# Interface mutations in an antibody Fv modelled against FeoA

The target is the ferrous iron uptake system component FeoA from Cyclobacteriaceae.

Target sequence: MTADQLKISHSAIIEDLIDSPLKVNLMELGFLPGKKITLQFKAPSNGPLAFLIENTLLALRKQEAALLQVKIIS

Starting Fv, numbered sequentially along each of VH and VL: VH: QVQLQESGPGLVKPSQTLSLTCSFSGFSRSTGEMIVGWIRQPSGKGLEWLAHIDWDDDKSYNPSLKSRLTISKDTSKNQVSLKITSVTAADTAVYFCAHERLGLLAIKYWGQGTLVTVSS VL: DIQMTQSTSSLSASVGDRVTITCRASQSISFFLNWYQQKPGKAVKLLIYYASKLGSGVPSRFSGSGSGTDYTLTISSLQQEDFATYFCQQAYGGSTTFGQGTKLEIK

Co-folded model of the target and the binder:
């Protein structure tokens, strides 16, 4: 599944990043395979998502979050 | 050094098309990988978002102006352009190009702005 | 569209004062709210993103708070360089919008 499909307060481990022009930029922000992310907030419909990763809060649009392949852990 | 430079006509007659170009320099990656947009400010007034174009060429427009706006990018030149058709005096403003940084959902870098005056 | 209202268009204050500027959204925006500073002849500067996160290089006297529809920018001890116009922006919807601005003037 992809990170845009997470529910609020649920956590996942990043398994891989989908190949895209943003791949390196996402990795530089700390979105790396093996890292835990938690969805803190989500705007409805196609709104943005706010993720907690290593105590840093980062916001992504739905199409940006969809570039992160994840496995749910809770 | 990250720099955004607006280029525009300065003066445009009513009913004509206003064309603006934003050139980018000092970024580590091309404009094709980033979200770029346009914001304007009429004299003595607030900021009005016009449009943005993202890394996958998805475009968003201010709904009140959508029928008159066209945004495009040329990644080979690191440029983003905006066209506004059928201009009136209400389109007189300072026009800013803007770069949204991934992960913030906020405009990190603003151009200096270019004044466009619409006069008969 | 989500309307952003800054009910105070102008505010007078003295150096050293604690200043608050408010912004209200026409619907809940779940912390997707940014603050910007504009000075005449200068590029606009990002102060606060995601309602409370300090932008890079922004002095710690600036802070943001709020939730739902109501958000506040606070300057804890006003400095000479802080006299400017302040705008809020919602980043919640597909169409971003700005408040009309609050001009902070020297008393």
């Amino acid at each position: 599944m992809t990170a845009d499909q997470l529910k609020i307060s649920h956590s996942a481990i990043i398994e891989d990043l989908i190949d895209s022009p943003l791949k390196v930029n996402l990795m530089e922000l700390g979105f790396l395979p093996g890292k835990k992310i938690t969805l803190q907030f989500k705007a409805p419909s196609n709104g943005p998502l706010a993720f907690l990763i290593e105590n840093t809060l980062l916001a992504l649009r739905k199409q940006e979050a969809a570039l992160l392949q994840v496995k749910i852990i809770s | 050094q990250v720099q955004l430079q607006e280029s525009g006509p300065g003066l445009v007659k009513p009913s004509q098309t206003l064309s603006l170009t934003c050139s980018f320099s000092g970024f580590s990656r091309s404009t094709g990988e980033m979200i770029v947009g346009w914001i304007r400010q009429p004299s003595g007034k607030g900021l009005e978002w016009l449009a943005h174009i993202d890394w996958d060429d998805d475009k968003s427009y201010n709904p009140s102006l959508k029928s008159r706006l066209t945004i495009s990018k040329d990644t080979s030149k690191n440029q983003v352009s905006l066209k506004i058709t059928s201009v009136t005096a209400a389109d007189t403003a300072v026009y800013f190009c803007a770069h949204e940084r991934l992960g913030l959902l906020a405009i990190k870098y603003w151009g200096q702005g270019t004044l466009v005056t619409v006069s008969s | 569209d989500i309307q952003m209202t800054q009910s105070t268009s102008s505010l007078s204050a003295s150096v050293g004062d604690r200043v608050t500027i408010t912004c209200r959204a026409s619907q809940s925006i779940s912390f997707f709210l940014n603050w910007y500073q504009q000075k005449p002849g200068k590029a606009v500067k990002l102060l606060i993103y995601y309602a409370s996160k300090l932008g890079s290089g922004v002095p710690s006297r600036f802070s943001g708070s709020g939730s739902g529809t109501d958000y506040t920018l606070t300057i804890s001890s006003l400095q000479q360089e802080d006299f400017a116009t302040y705008f809020c922006q919602q980043a919640y919807g597909g169409s971003t919008t700005f408040g009309q601005g609050t001009k902070l003037e020297i008393k």

Nothing is measured in the lab: every structure and every effect described here is a computed prediction.

## CDR-H1 and the VL loops

The candidate with VH R29I and VL A91D, assessed against the target, shows a large loss in predicted affinity. In the starting design, which serves as the template, VH Arg29 only grazes target Val24 and Asn25, and VL Ala91 grazes target Pro48. The candidate cannot be placed reliably on FeoA. An aspartate near nonpolar Pro48 may be costly to desolvate, but its effect cannot be separated from that of R29I.

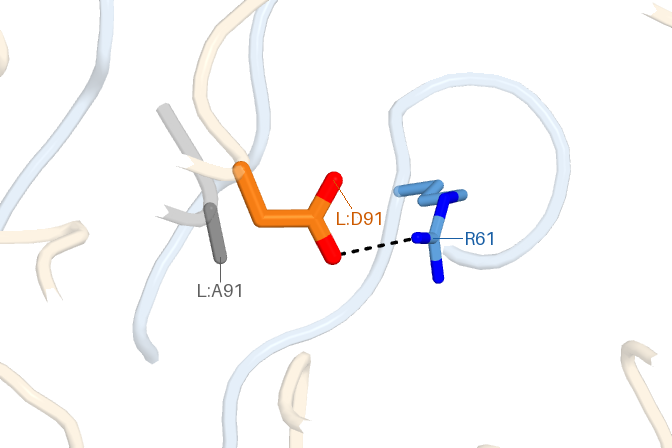
VL A91D near target Arg61, with the old side chain in gray, the new one in orange and the target in blue. Here and below, any dashes link polar atoms that lie close in one sampled model; the discussion ignores those that don't recur across predictions.

With VH E33S and I35T, predicted binding appears enhanced. VH Ser33 rests against target Pro21 as the glutamate did, and VH Thr35 keeps the isoleucine's marginal contact with target Arg61 and Glu64. The contacts do not explain the gain, although shedding a charge beside proline or adding a hydroxyl near charged residues could help. This candidate becomes the template.

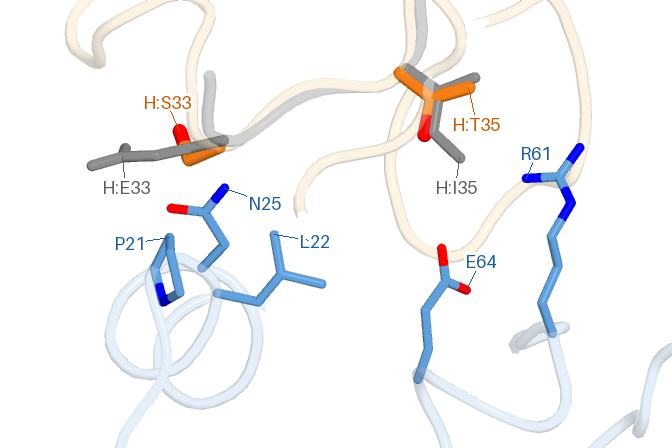
VH E33S and I35T with target Pro21, Leu22, Asn25, Arg61 and Glu64.

## CDR-H3 and the surrounding aromatics

Three mutations are made together: VH G32A, VH L102V and VL F31L. The predicted outcome for binding is a decline. VH Leu102 nestles among target helix residues Asn25, Leu26, Leu29 and Glu64, whereas the shorter valine reaches only Leu29. VH Ala32 stays on the fringe of target Pro21, and VL Leu31 still meets target Phe41. Lost packing at VH 102 is the likeliest cause, though it is not isolated.

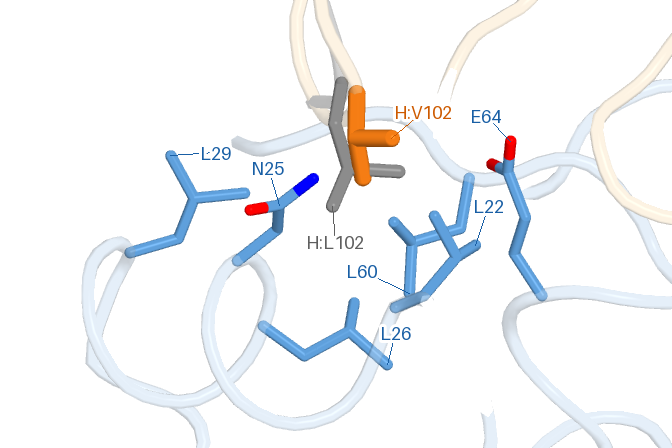
VH L102V with target Leu22, Asn25, Leu26, Leu29, Leu60 and Glu64.

VH G103R with L105G is a large predicted loss for binding. In the template, VH Gly103 forms a backbone-to-backbone hydrogen bond with target Ala59, and VH Leu105 lies across target Pro48, Ala59 and Arg61. No dependable complex emerges for the candidate. Arginine may be poorly accommodated so close to the target strand, while glycine at VH 105 removes a side chain and may loosen the loop.

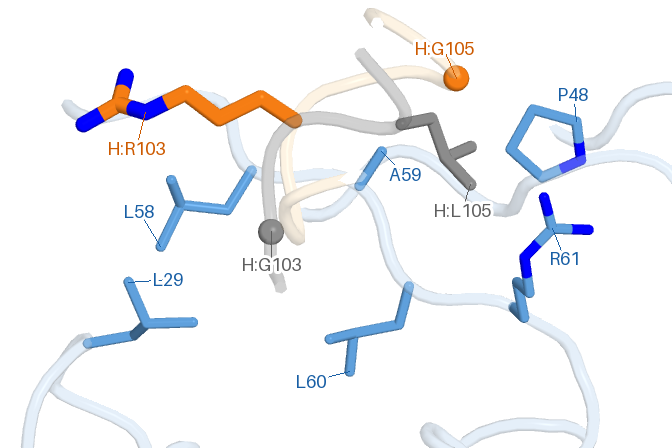
VH G103R and L105G with target Leu29, Pro48, Leu58, Ala59, Leu60 and Arg61.

If VH W55Q, VH E100D and VL F32L are introduced, binding is expected to weaken sharply. In the template, VH Trp55 covers target Pro21, Leu22, Gln63 and Leu67, VH Glu100 forms a salt bridge with target Arg61, and VL Phe32 sits on target Pro48 and Ala50. The candidate's placement is too uncertain to assign contacts. Removing two aromatics and shortening the acid plausibly disturbs several anchors at once.

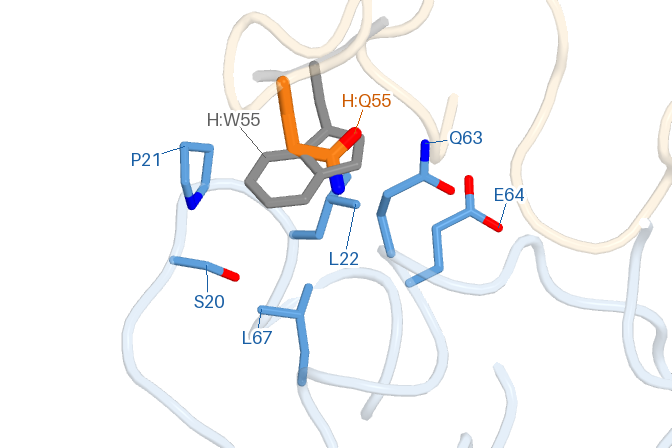
VH W55Q with target Ser20, Pro21, Leu22, Gln63, Glu64 and Leu67.

## The loops facing target Pro21, Asn25 and Arg61

VH R29N with H52E likely makes the Fv a looser binder than the template, as modelled. In the current template, VH Arg29 lies against target Asn25, hydrogen-bonds to it and forms a salt bridge with target Glu28. Asparagine retains only a faint contact with Asn25. VH Glu52 gains a salt bridge to target Arg61, which the histidine hardly reached, but this apparently does not compensate.

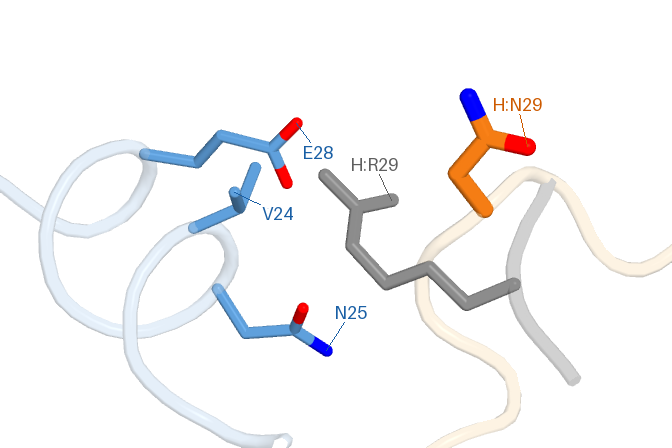
VH R29N with target Val24, Asn25 and Glu28.

The candidate carrying VH R29F and S33L shows a large loss in computed affinity. VH Phe29 gives up the arginine's bonds to target Asn25 and Glu28 and finds no stable partner. VH Leu33 leaves target Pro21, where serine sat, and just brushes Asn25. New contacts of VL Phe32 with target Phe41 and VL Tyr50 with target Ala59 suggest that the Fv shifts on the surface.

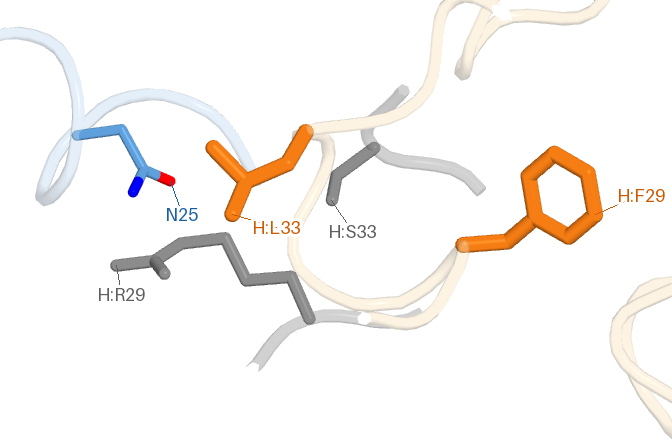
VH R29F and S33L with target Asn25, the old binder superposed on the new pose.

In the presence of VH S33H and L105W, modelled binding appears diminished. Both larger residues keep their predecessors' target partners: Pro21 for VH His33, and Pro48, Ala59 and Arg61 for VH Trp105. VH Asp54 even gains a salt bridge to target Arg61, and VH Trp55 a hydrogen bond to target Glu64. The contacts do not account for the decline; crowding is one possibility.

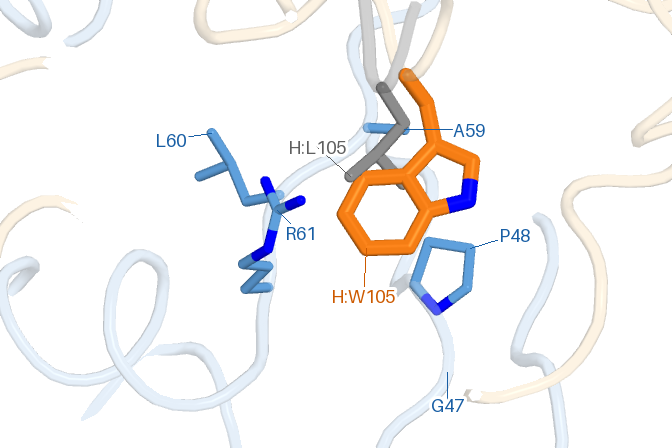
VH L105W with target Gly47, Pro48, Ala59, Leu60 and Arg61.

VH L105G is combined with VL G93T, and the predicted outcome is a steep decline in binding. The leucine that covers target Pro48, Ala59 and Arg61 is gone, while VL Gly93 has no consistent target contact to lose. No reliable pose is found. Both candidates with L105G behave this way, which implicates that glycine, although each carries a second mutation.

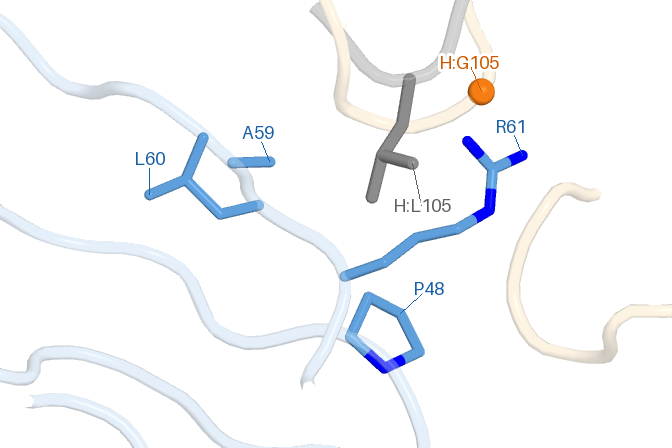
VH L105G, superposed on the earlier design's pose, with target Pro48, Ala59, Leu60 and Arg61.

The combination of VH S33F, H52R and G103Y is a large computed loss for binding. VH Phe33 extends from target Pro21 to Leu22, and VH Tyr103 adds contacts with target Leu29 and Leu60 while keeping the backbone bond to Ala59. However, VH Arg52 brings a positive charge close to target Arg61. Despite some gains elsewhere, VH Trp55 loses target Pro21 and Leu67, and VH Arg29 loses its hydrogen bond to target Asn25. Repulsion and displacement probably outweigh the added packing.

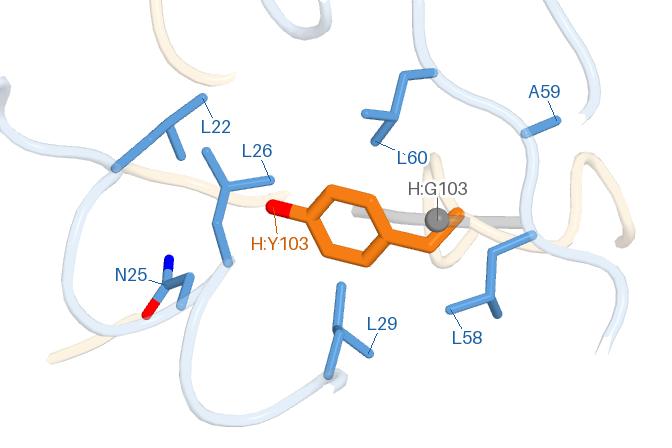
VH G103Y with target Leu22, Asn25, Leu26, Leu29, Leu58, Ala59 and Leu60.

## The VL face and the VH rim

VL S30G with T96S likely makes the Fv neither tighter nor looser in the prediction. VL Ser30's glancing contact with target Phe41 disappears, and neither residue at VL 96 engages the target. VL Phe31 and Phe32 gain packing, while the VH Gly103 bond to target Ala59 and the VL Tyr50 contact with target Ala50 are lost. These shifts may cancel. The template still carries only VH E33S and I35T.

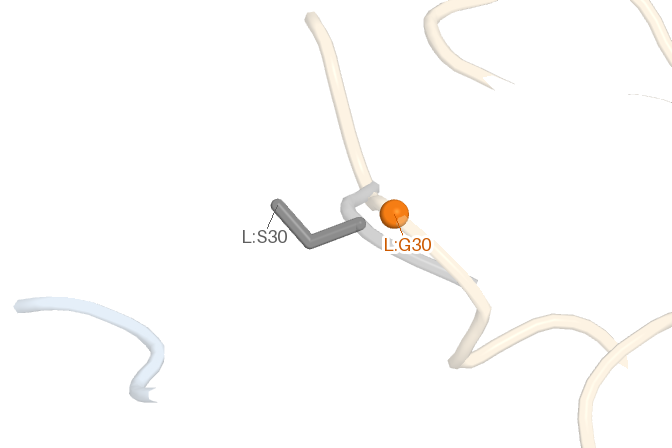
VL S30G, with no target residue near enough to be drawn.

The candidate with VH M34A and VL A91V shows a gain in predicted affinity. VH Ala34 lightly touches target Leu22, where methionine had no lasting contact, and VL Val91 remains at the edge of target Pro48. The benefit seems indirect: VH Thr35 now hydrogen-bonds to target Arg61, and VH Ser30 makes a backbone hydrogen bond to target Asn25. VH Arg29 trades its bond to Asn25 for packing against target Val24. Both mutations enter the template.

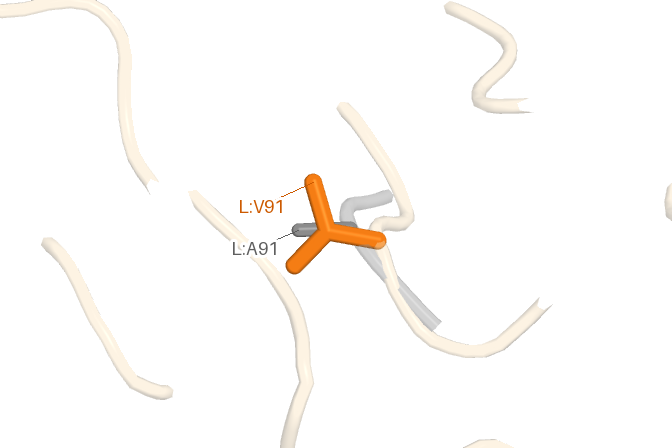
VL A91V, with no target residue within drawing range.

With VH S30K, VL F31I and VL Y50L, predicted binding appears enhanced. VL Tyr50 contacts target Phe41, Ala50 and Leu57, whereas leucine lies along the target strand at Leu57, Leu58 and Ala59, an aliphatic stretch that may suit it better. VL Ile31 keeps the contact with target Phe41. VH Lys30 loses the bond to target Asn25, and VH Asp58 its bond to target Gln63, but VH Arg29 regains the salt bridge with target Glu28. All three mutations are carried forward.

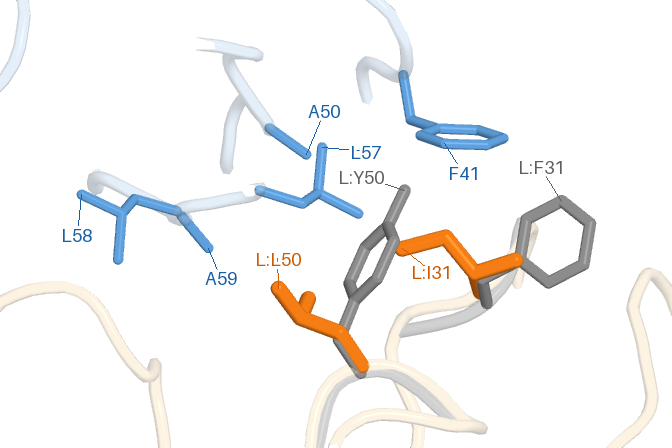
VL Y50L and F31I with target Phe41, Ala50, Leu57, Leu58 and Ala59.

VH R29V, W55Y and L105S are made together, and the computed outcome is essentially no change in binding. VH Val29 loses the bonds to target Asn25 and Glu28. VH Tyr55 keeps target Pro21, Leu22 and Leu67 but not Ser20 or Gln63, and VH Ser105 only skims target Pro48 and Ala59. A new salt bridge from VH Asp54 to target Arg61 may compensate in part. Neither VH Arg29 nor Leu105 seems indispensable here, but the template is retained.

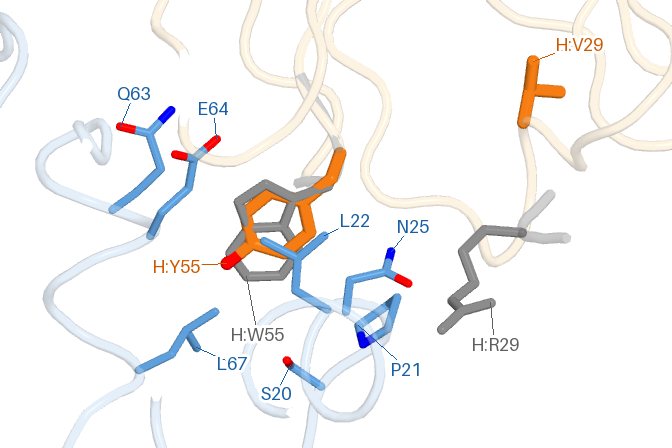
VH W55Y and R29V with target Ser20, Pro21, Leu22, Asn25, Gln63, Glu64 and Leu67.

If VH G32A, VL I31F and VL L50Y are introduced, binding is predicted to weaken. VL Tyr50 returns to target Phe41, Ala50 and Leu57, giving up Leu58 and Ala59, while VL Phe31 stays on Phe41. VH Ala32 adds a slight touch on target Pro21, and the VH Arg29 salt bridge is lost. This fits a preference for the aliphatic VL pair, although G32A may share responsibility.

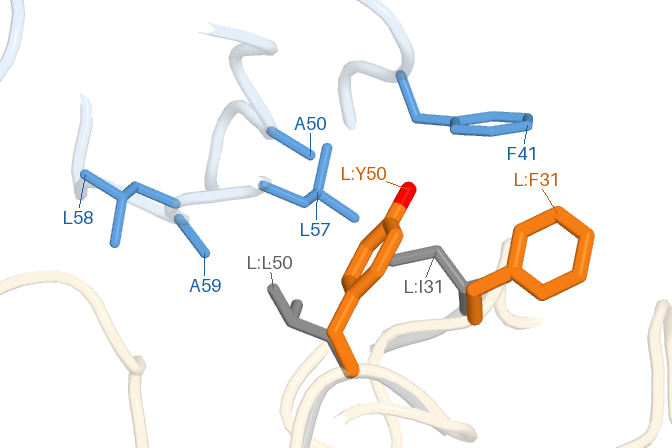
VL L50Y and I31F with target Phe41, Ala50, Leu57, Leu58 and Ala59.

## The whole interface

The best design carries VH S30K, E33S, M34A and I35T with VL F31I, Y50L and A91V. Its interface is modelled confidently, and its predicted binding is far better than that of the starting Fv.

Final sequence: VH: QVQLQESGPGLVKPSQTLSLTCSFSGFSRKTGSATVGWIRQPSGKGLEWLAHIDWDDDKSYNPSLKSRLTISKDTSKNQVSLKITSVTAADTAVYFCAHERLGLLAIKYWGQGTLVTVSS VL: DIQMTQSTSSLSASVGDRVTITCRASQSISIFLNWYQQKPGKAVKLLIYLASKLGSGVPSRFSGSGSGTDYTLTISSLQQEDFATYFCQQVYGGSTTFGQGTKLEIK

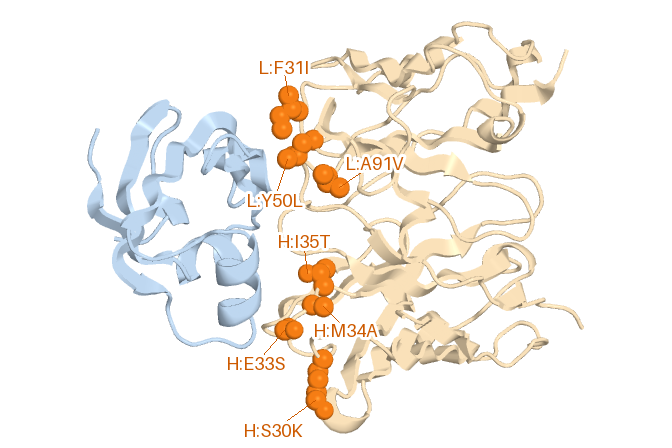
The final complex, with the target in pale blue, the binder in pale orange and side chains that differ from the start as orange spheres.

The predictions favor a compact, mostly nonpolar CDR-H3: leucine at VH 102 against the target helices, glycine at VH 103 bonded to the backbone of target Ala59, and leucine at VH 105 over target Pro48, with serine tolerated there in one combination. VH 55 suits an aromatic ring over target Pro21, Leu22 and Leu67. Target Arg61 is met by an acid at VH 100 and a hydroxyl-bearing residue at VH 35, while VH Arg29 supplies a replaceable salt bridge to target Glu28. On the VL face, the favored design puts aliphatic residues at 31 and 50 against the target strands, keeps VL Phe32 over target Pro48 to Ala50, and keeps VL Tyr92 on target Ala43 and Pro44.

Small residues at VH 33 and 34 accompany predicted gains. The predictions disfavor bulk at VH 33 or 103, a shorter side chain at VH 102, glycine at VH 105, aspartate at VL 91 and positive charge beside target Arg61. Because every candidate combines mutations, each of these preferences is an inference.